Biochemist: An arginine sits at the heart of this site, on a strand of a glycolipid-binding protein from Cryptosporangium, and the binder, an antibody Fv, surrounds it with acids. The target may be one domain of a longer protein.
Target: MLELSWNRVGFGAELAVVNADRGLRAIGWTLGAAPEPYSCRYTLATDDRWATTSLEILTEGAGWSRSLRLTRQTGRDPWKVRASETGTLAGPPAGAEYPETFADALDVDIEFSPLTNTLPIRRLDLLKQPVGSEFELNVVFVELPSLAVIANSQRYAAAGDGQVGFRSGDYRVQIAVDPDGYVVDYPGLATRADR
Starting heavy-chain and light-chain: VH: QVQLQQPGAELVMPGASVKLSCKASGYDFTTDDMHWVKQRPGEGLEWIGEIFVRLGIINDNQKFKGKATLTVDKSSSTAYMQLSSLTSEDSAVYYCARDDDPKNPDVPLDYWGQGTSVTVSS VL: DIQMTQSPSSLSASLGGKVTITCKASQDIYKYVAWYQHKPGKGPRLLIHYSSTLVPGIPSRFSGSGSGRDYSFSISNLEPVDIATYYCLQNYSLFTFGAGTKLELK

A model of the two together, with the target as the first chain:
């Protein structure tokens, strides 16, 4: 079991407890402040090749809560999306309006969560790829705290020296990772904390 | 062997509460979901809600919000549903059923209890 | 919420015959449909899941098909033990049962 934590730029944090013996099994907790204060708790699992099989996630704030379960059967069908809401939170509803748009995705990306950046890094074996290799991915992007789910096109690049290039649209960043692909520093987002 | 054990019947007074139990055996209770289903006499099956036992997350049918409260006791592998403010409309058979969604997302409610018959007498 | 419209509400059929039951969802449910047999005094029994996958141990005279919003379930070579009420269930987002179909023998 590995314990990982990050401090977010501005306000927020994430703590994850991870077992990576055969793919990933993780339990995590996050806090955020925008658009209003919330807590987030999740359980994440992949198959032994680091393709995501399930995400369970709960967000809660003053007078509201939302839950989401995403599941993917290997070699089959679009993601199964189950969402529930109690109370009122402004913005989009939880869940996916067009789940077919991410039917080919193999990774989830939880907004503001550096843990989920590791998923494609390990699945693609990116740290062993030649420097300059790039991979375009469709991911299942989960917004916090709304738990709205959308397709998102991302690029990951092997950059050498413990670095990974990340791009989404016009956004570009170099992410520092450890030898196992866990984020150490994500400029503008989060920095790994001491245990 | 998966089994879900429920009491056979409950007779209760209007306005009271009742707490129905569902004792699970033969599988890892903490990794699966537990569901509750209502069937009034002469009517169809109606989904009440579920609890994700691992995280304690409850998703329910909005129709039963405020009526049904779902809980679990992991140490005894027992799920509970409390029905409050009972009326004659709550007289029904209540089933518990297992769902192994995280591992087998296309196989819902594969094992069921025999049901508890709740009668709200006036 | 996803609605499931099950038809017909009741059926009469002869031994050895075939019946077909349909369910229509209010939106695409990506084959996340299960079919249950329910007899009085027992818990429902899962027969078919994911539109067409037969549960191990269920006779092959039971079958299911469909995609998108439109799903069907058939029993061929009807036997007396098939007298029951049958339900579809969507399990894509939350859970919704169809209203049920009562099967009777002529």
């Amino acid at each position: 079991m590995l314990e990982l934590s990050w401090n977010r730029v501005g306000f927020g944090a994430e703590l994850a407890v991870v077992n990576a013996d055969r793919g990933l099994r993780a339990i995590g907790w996050t806090l955020g402040a925008a658009p209003e204060p919330y807590s987030c708790r999740y359980t994440l699992a992949t198959d032994d090749r680091w393709a995501t099989t399930s995400l369970e996630i709960l967000t809660e704030g003053a007078g509201w809560s939302r839950s989401l379960r995403l599941t993917r059967q290997t070699g089959r069908d679009p993601w199964k999306v189950r969402a529930s809401e109690t109370g009122t939170l402004a913005g989009p509803p939880a869940g996916a309006e067009y789940p077919e748009t991410f039917a080919d995705a193999l990774d989830v990306d939880i907004e503001f969560s550096p843990l989920t950046n590791t998923l494609p890094i390990r699945r693609l074996d990116l740290l062993k790829q030649p420097v300059g290799s790039e991979f375009e991915l469709n991911v299942v992007f989960v917004e916090l705290p709304s738990l709205a789910v959308i397709a998102n096109s991302q690029r990951y690049a092997a950059a050498g020296d413990g670095q990974v290039g990340f791009r989404s649209g016009d956004y570009r960043v170099q992410i520092a990772v450890d030898p196992d692909g866990y984020v150490v520093d994500y400029p503008g987002l989060a920095t790994r904390a001491d245990r | 062997q998966v089994q879900l054990q429920q009491p056979g019947a409950e007779l209760v007074m209007p306005g009271a509460s009742v707490k129905l139990s569902c004792k699970a055996s033969g599988y890892d209770f903490t990794t699966d979901d537990m569901h509750w289903v209502k069937q009034r006499p002469g009517e169809g099956l109606e989904w009440i809600g579920e609890i994700f036992v691992r995280l304690g997350i409850i998703n329910d049918n909005q129709k039963f919000k405020g009526k049904a409260t779902l809980t679990v006791d992991k140490s005894s592998s027992t799920a509970y549903m409390q029905l409050s403010s009972l009326t004659s409309e709550d007289s029904a058979v209540y089933y518990c059923a297992r769902d192994d969604d995280p591992k087998n997302p296309d196989v819902p409610l594969d094992y069921w209890g025999q049901g508890t018959s709740v009668t709200v007498s006036s | 919420d996803i609605q499931m419209t099950q038809s017909p509400s009741s059926l009469s059929a002869s031994l050895g015959g075939k019946v077909t039951i349909t369910c229509k969802a209010s939106q695409d449910i990506y084959k996340y449909v299960a079919w249950y047999q329910h007899k009085p005094g027992k818990g429902p029994r899962l027969l078919i899941h994911y539109s067409s996958t037969l549960v191990p141990g269920i006779p092959s005279r039971f079958s299911g098909s469909g995609s998108g919003r439109d799903y069907s379930f058939s029993i061929s070579n009807l036997e007396p033990v098939d007298i029951a009420t049958y339900y579809c269930l969507q399990n894509y987002s939350l859970f919704t049962f169809g209203a049920g179909t009562k099967l009777e023998l002529k």
What holds the two together?

Structural biologist: The arginine is target R82. Poses and outcomes here are computed, not measured, so every effect on binding is a prediction. Numbering runs sequentially along each chain. In the starting model, heavy-chain D33, E50, D99 and D101 form salt bridges with R82, while heavy-chain F52 and light-chain F95 pack against it. Light-chain Y30 covers target P78 and P99, and light-chain Y92 lies on target K80. That design is the first reference.

Biochemist: Take heavy-chain K103→D, in CDR-H3. K103 has no steady contact with the target. Does the replacement improve predicted affinity?

Structural biologist: No, predicted affinity drops sharply, and the reference stands. The model gives D103 no dependable position, so the contacts don't explain the loss.

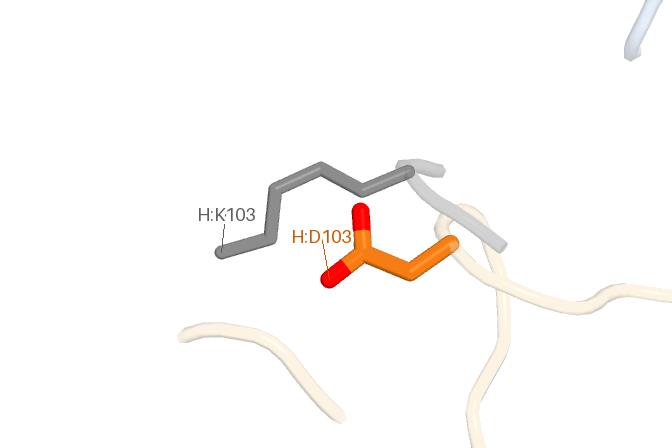
Close-up of heavy-chain K103→D, with the old side chain gray and the new one orange; target residues are shown in blue, but none is close enough to be drawn here. Throughout, dashed lines are the polar contacts of just the one model drawn; the discussion ignores those that don't recur across predictions.

Biochemist: Next, heavy-chain L55→Y in CDR-H2. The backbone of L55 hydrogen-bonds to target R41. Is the predicted complex more or less stable?

Structural biologist: Far less stable, by prediction, so L55 stays. Y55 can't be placed reliably. One inference is that this spot has little tolerance for a bulky ring.

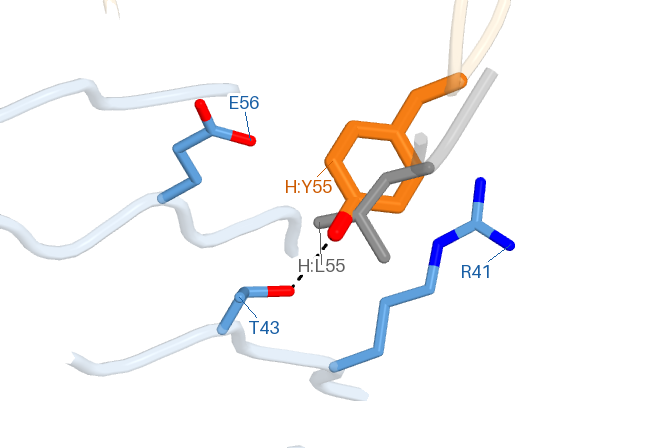
Close-up of heavy-chain L55→Y near target R41, T43 and E56.

Biochemist: Now two CDR-H3 replacements together, heavy-chain P102→D and P105→D. P102 packs on target R69; P105 packs on T71 and Q73, and its backbone hydrogen-bonds to K80. Would you expect the pair to loosen the hold?

Structural biologist: Yes, the predicted hold loosens greatly, and the reference keeps both prolines. Neither aspartate has a trustworthy pose. Giving up two nonpolar surfaces for charge probably costs packing, but the candidate can't say which change matters more.

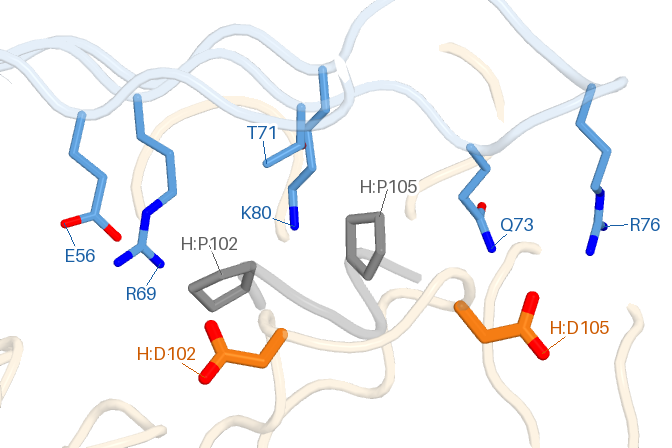
Heavy-chain P102→D and P105→D, with the variant laid onto the earlier design's pose, near target E56, R69, T71, Q73, R76 and K80.

Biochemist: Heavy-chain F52→W, in CDR-H2. F52 packs on target R69 and R82. Does affinity improve?

Structural biologist: Yes, predicted affinity improves, and W52 joins the reference. It packs on target E56, S67, L68, R69 and R82. Nearby, heavy-chain R54 now packs on T43 and L55 on E56. The larger aromatic surface is the likely reason.

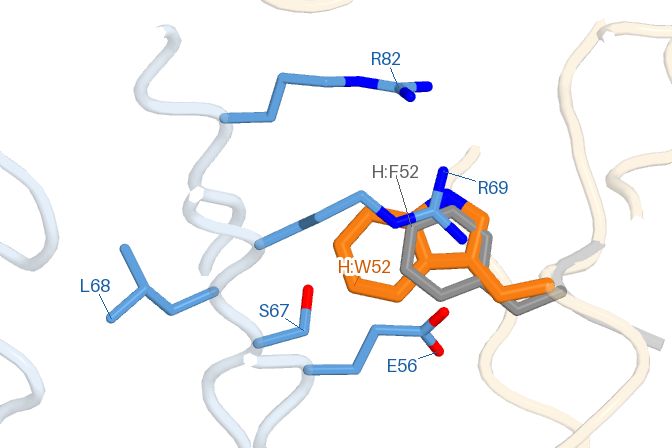
Close-up of heavy-chain F52→W with target E56, S67, L68, R69 and R82.

Biochemist: With W52 in place, consider heavy-chain R54→T plus I57→Y. R54 packs on target T43, and I57 on L58 and S67. More stable or less?

Structural biologist: Less stable, by prediction, so neither is kept. T54 hydrogen-bonds to target E56, and Y57 still packs on L58 and S67. But W52 and D99 both lose their contact with R82, L55 leaves T43, and D33 sits close to the like-charged E56. The weakened grip on R82 is a plausible cause, though the two replacements can't be separated.

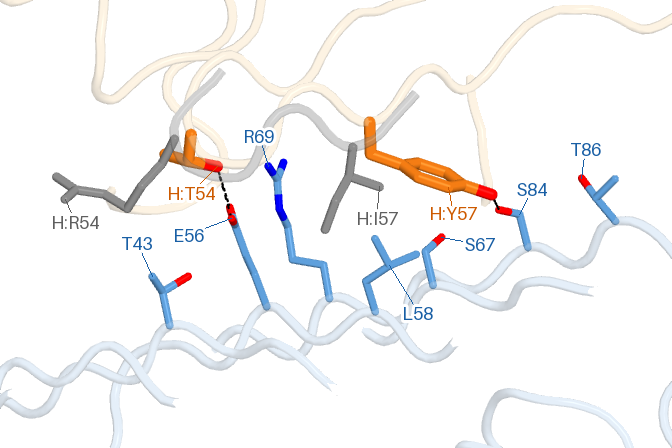
Close-up of heavy-chain R54→T and I57→Y near target T43, E56, L58, S67, R69, S84 and T86.

Biochemist: Back to CDR-H3, with heavy-chain D101→W and D106→H. D101 forms a salt bridge with target R69; D106 only grazes Q73. Does this pair loosen the hold?

Structural biologist: Yes, the predicted loosening is large, and both aspartates stay. The model settles on no clear pose for W101 or H106. Tryptophan can't supply the negative charge that faces R69, which may contribute, but the effect belongs to the pair.

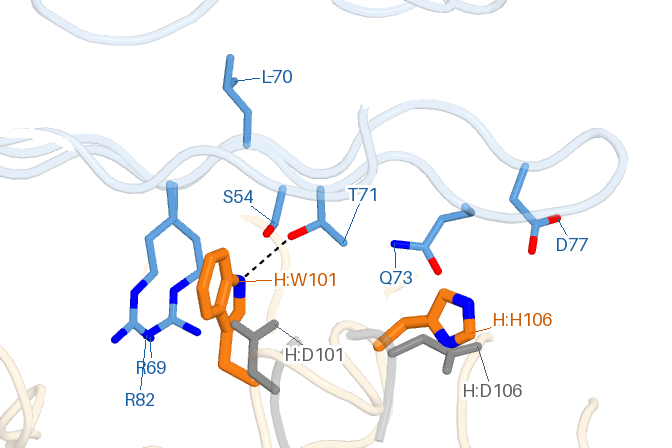
Close-up of heavy-chain D101→W and D106→H near target S54, R69, L70, T71, Q73, D77 and R82.

Biochemist: One replacement in each chain: heavy-chain D33→A and light-chain Y50→D. D33 forms salt bridges with target R69 and R82, and Y50 packs on R76. Is affinity better?

Structural biologist: No, it is predicted to fall steeply, and the reference is unchanged. Neither new residue is placed with confidence. Alanine has no charge to offer the arginines, and aspartate gives up the ring over R76. Either loss could matter.

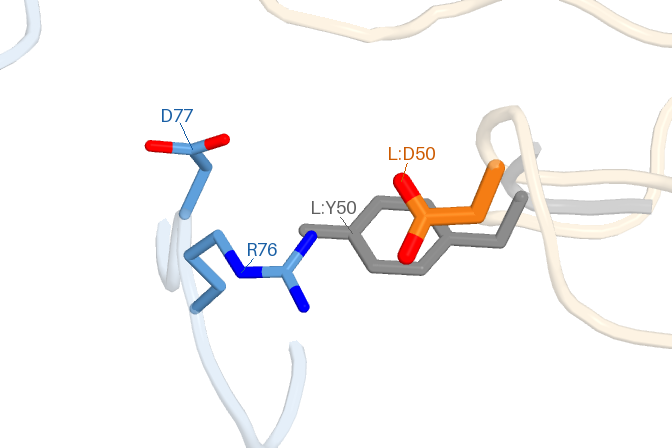
Close-up of light-chain Y50→D near target R76 and D77.

Biochemist: Then heavy-chain W52→N with P105→Q. W52 packs on target E56, S67, L68, R69 and R82; P105 packs on T71 and Q73, with a backbone hydrogen bond to K80. What happens to stability?

Structural biologist: The complex is predicted to be much less stable, so W52 and P105 remain. No reliable contacts can be read for N52 or Q105. A small polar side chain probably can't replace the tryptophan's broad surface; the share due to Q105 is unknown.

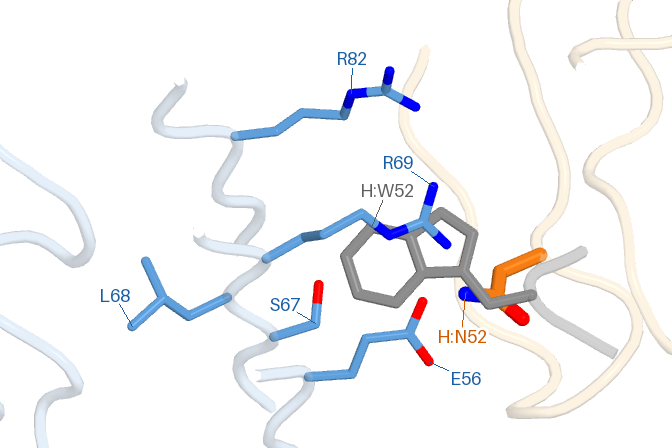
Close-up of heavy-chain W52→N near target E56, S67, L68, R69 and R82.

Biochemist: Heavy-chain K103→D returns, now beside D106→E. K103 still lacks a steady contact, and D106 just grazes target Q73. Would this loosen the hold?

Structural biologist: No, the predicted hold tightens, and both replacements enter the reference. E106 forms a salt bridge with target K80, and its backbone hydrogen-bonds to Q73 and R76. D103 touches S54 only lightly. Light-chain Y32 and H49 gain contacts with R76, while P105 gives up its packing on T71 and Q73 and its bond to K80. The new salt bridge is a likely contributor. K103→D failed alone when residue 52 was still phenylalanine, so its share here is unclear.

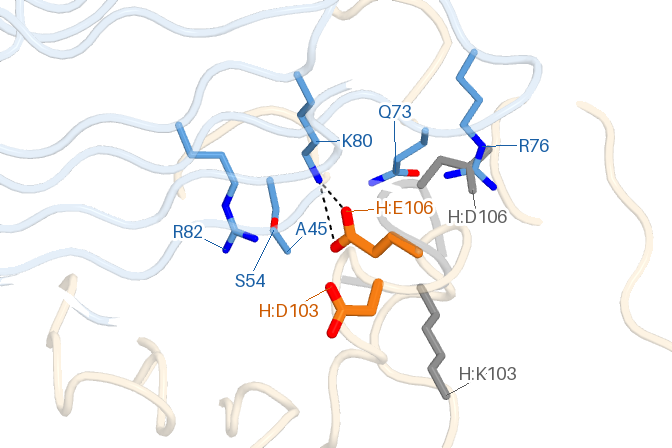
Close-up of heavy-chain K103→D and D106→E near target A45, S54, Q73, R76, K80 and R82.

Biochemist: Against that reference, try heavy-chain L55→Y with P105→N. The L55 backbone now hydrogen-bonds to target R41 and E56, and its side chain packs on Y42, T43 and E56. P105 has slight contact with Q73 and R76. Does affinity improve?

Structural biologist: No, a large drop is predicted, and neither is carried forward. Y55 packs on T43 and E56 but loses the backbone bonds. N105 has only light contact with Q73, T74 and R76. Around them, W52 leaves R82, R54 leaves T43 and I57 leaves E56. A new hydrogen bond from light-chain Y50 to the backbone of D77 evidently doesn't compensate. The disturbed CDR-H2 contacts probably matter, but this candidate can't divide the blame.

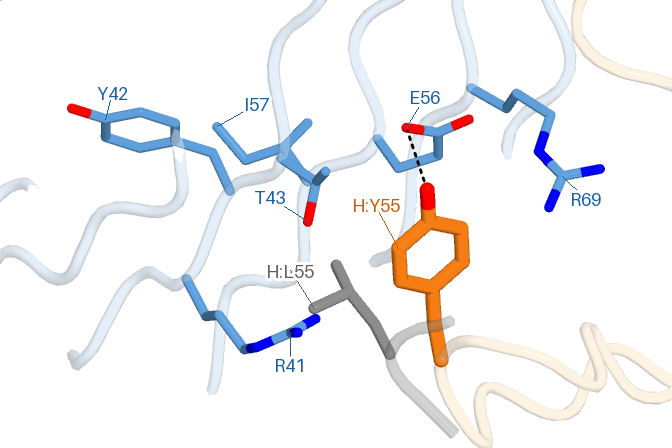
Close-up of heavy-chain L55→Y near target R41, Y42, T43, E56, I57 and R69.

Biochemist: A subtler change at that position, heavy-chain L55→I, comes with light-chain Y32→G. L55 has the contacts just described; Y32 packs on target R76 and K80. More or less stable?

Structural biologist: Much less stable, by prediction, and the reference holds. Neither residue has a firm pose. Glycine has no side chain to cover R76 and K80, a probable cost. Whether isoleucine also hurts is left open.

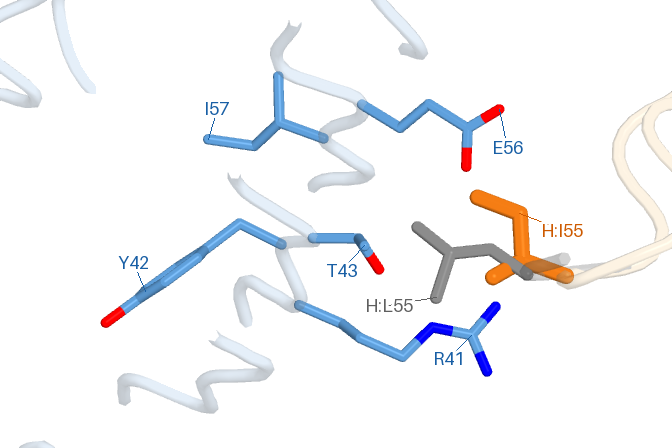
Close-up of heavy-chain L55→I near target R41, Y42, T43, E56 and I57.

Biochemist: In CDR-L3, light-chain N91→L and Y92→F. The N91 backbone hydrogen-bonds to target K80, and Y92 packs on the same lysine. Do they loosen the hold?

Structural biologist: Yes, a large predicted loosening, so both originals stay. The model doesn't fix either new residue in place. The contacts don't account for the result: phenylalanine keeps an aromatic ring, and N91 was bonding through its backbone.

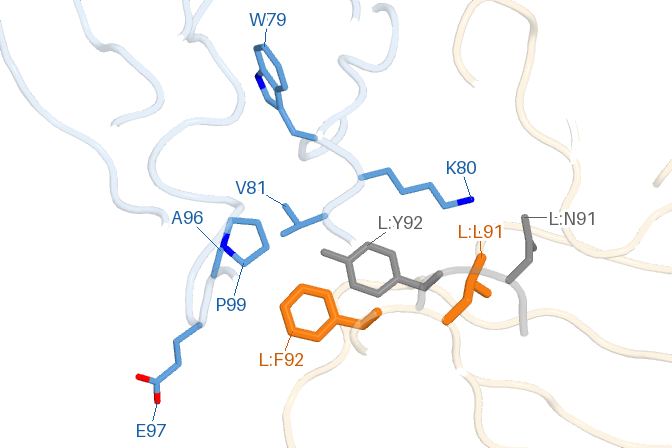
Close-up of light-chain N91→L and Y92→F near target W79, K80, V81, A96, E97 and P99.

Biochemist: Next door, light-chain S93→N alone. S93 lightly touches target V81, R82 and A83. Is affinity improved?

Structural biologist: No, predicted affinity is about steady, and S93 remains in the reference. N93 does pack on R82, but that extra contact brings no clear predicted gain.

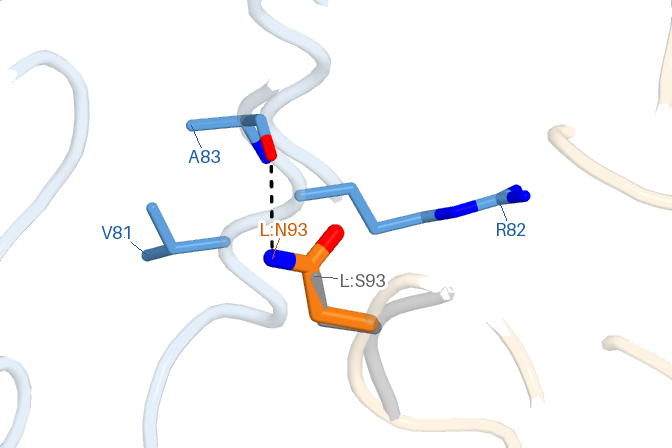
Close-up of light-chain S93→N near target V81, R82 and A83.

Biochemist: Now heavy-chain L55→Y by itself, against the same reference. L55 still has its backbone bonds to target R41 and E56 and its packing on Y42, T43 and E56. What of stability?

Structural biologist: The complex is predicted to be far less stable, and L55 stays. Y55 packs on L58 instead, and the contacts L55 made are gone. W52 and I57 leave E56, and R54 leaves T43; a new backbone bond from heavy-chain I58 to S84 doesn't offset this. Here tyrosine at 55 is harmful without any partner, probably because its bulk shifts the loop's contacts.

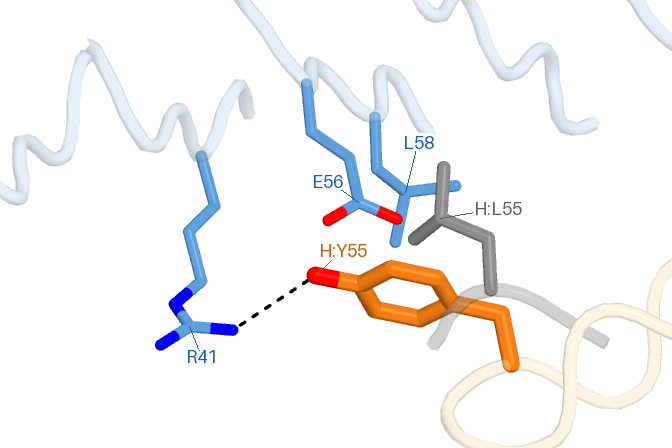
Heavy-chain L55→Y near target R41, E56 and L58, with the old binder laid onto the new pose.

Biochemist: Heavy-chain W52→F, joined by light-chain Y30→D. W52 packs on target E56, L68, R69 and R82. Y30 packs on P78 and P99 and hydrogen-bonds to E100. Looser?

Structural biologist: Yes, much looser by prediction, so W52 and Y30 stay. Neither substitute is confidently positioned. Aspartate would bring negative charge towards E100 and lose the ring, while phenylalanine offers less surface than tryptophan. Both may count, and the pair can't be split.

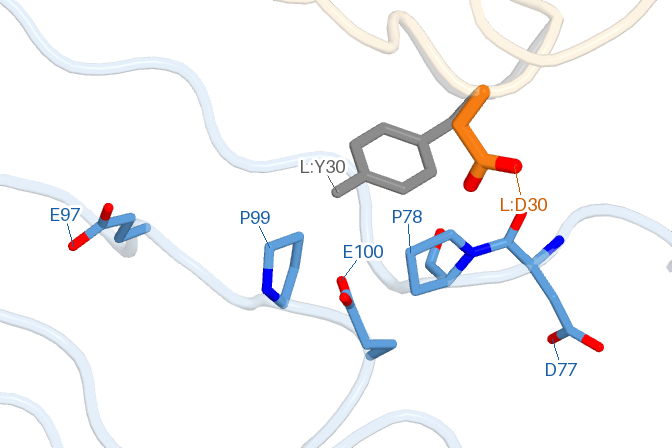
Light-chain Y30→D near target D77, P78, E97, P99 and E100, with the variant laid onto the earlier design's pose.

Biochemist: Light-chain Y32→N alone. Y32 packs on target R76 and K80. Does this help affinity?

Structural biologist: No, predicted affinity drops sharply, and Y32 is kept. N32 has only slight contact with K80, and Y92 loses its packing there. Heavy-chain E106 gains a salt bridge with R82, but that isn't enough. Losing the aromatic surface over R76 and K80 is the likely reason.

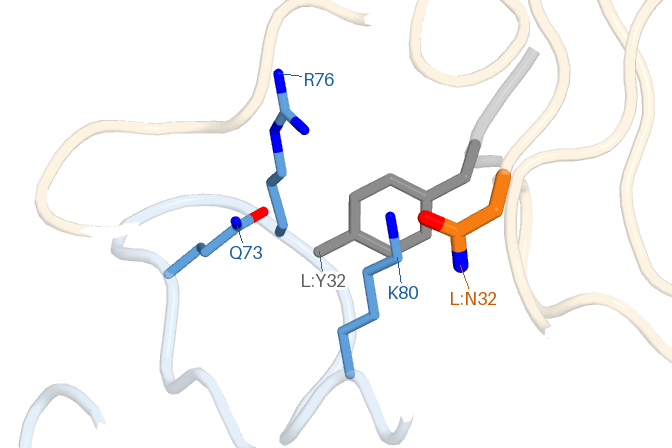
Close-up of light-chain Y32→N near target Q73, R76 and K80.

Biochemist: Finally, heavy-chain P105→N with light-chain S93→N. P105 grazes target Q73 and R76; S93 grazes V81, R82 and A83. More stable or less?

Structural biologist: More stable, by prediction, and both join the reference. The N105 backbone hydrogen-bonds to Q73. N93 packs on R82, and its side chain hydrogen-bonds to the backbone of A83. Heavy-chain R54 gains a hydrogen bond to T43, P102 a backbone bond to Q73, and D103 packing on S54. D101 loses its salt bridge with R69, and light-chain H49 its bond to R76. The added polar contacts plausibly outweigh those losses. Since S93→N alone was about neutral, P105→N seems to matter, by itself or in combination.

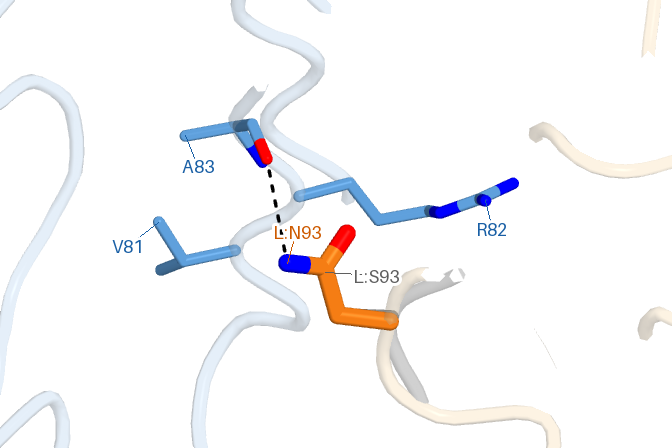
Close-up of light-chain S93→N near target V81, R82 and A83.

Biochemist: Which design ends up best, and what does it carry?

Structural biologist: This last reference is the best overall, and it is predicted to bind far better than the start. It carries heavy-chain F52→W, K103→D, P105→N and D106→E, and light-chain S93→N.
Final heavy-chain and light-chain: VH: QVQLQQPGAELVMPGASVKLSCKASGYDFTTDDMHWVKQRPGEGLEWIGEIWVRLGIINDNQKFKGKATLTVDKSSSTAYMQLSSLTSEDSAVYYCARDDDPDNNEVPLDYWGQGTSVTVSS VL: DIQMTQSPSSLSASLGGKVTITCKASQDIYKYVAWYQHKPGKGPRLLIHYSSTLVPGIPSRFSGSGSGRDYSFSISNLEPVDIATYYCLQNYNLFTFGAGTKLELK

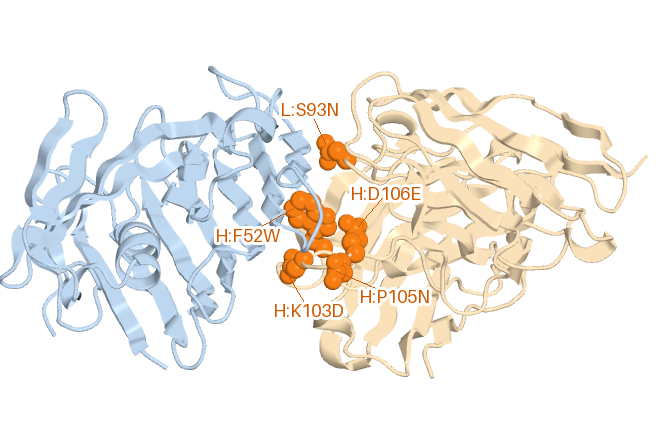
The whole final complex, with the target pale blue, the binder pale orange, and the side chains that differ from the start shown as orange spheres.

Biochemist: So what does this target want from a binder?

Structural biologist: The predictions favor a broad aromatic at heavy-chain 52, where tryptophan spreads over target R69, R82 and their neighbors. They favor leucine at heavy-chain 55: tyrosine fails there alone, and isoleucine failed only in company. The basic patch of R69, R76, K80 and R82 suits acids at heavy-chain 33, 50 and 106, though the evidence for 33 and 106 comes from paired changes, and 50 was never varied. More acid isn't always better: aspartate at 103 fails in one setting and is tolerated in another, and aspartates at 102 and 105 fail together.

On the light chain, tyrosine at 32 is the best-supported need, as a cover for R76 and K80. Tyrosines at 30 and 50 look useful too, but they were tested only alongside other changes. Keep N91 and Y92, whose joint replacement fails without a clear explanation. Asparagine suits heavy-chain 105 and light-chain 93 as a pair. What to avoid is a bulky ring at heavy-chain 55, a small polar residue in place of an aromatic over the basic patch, and, more tentatively, negative charge near target E100.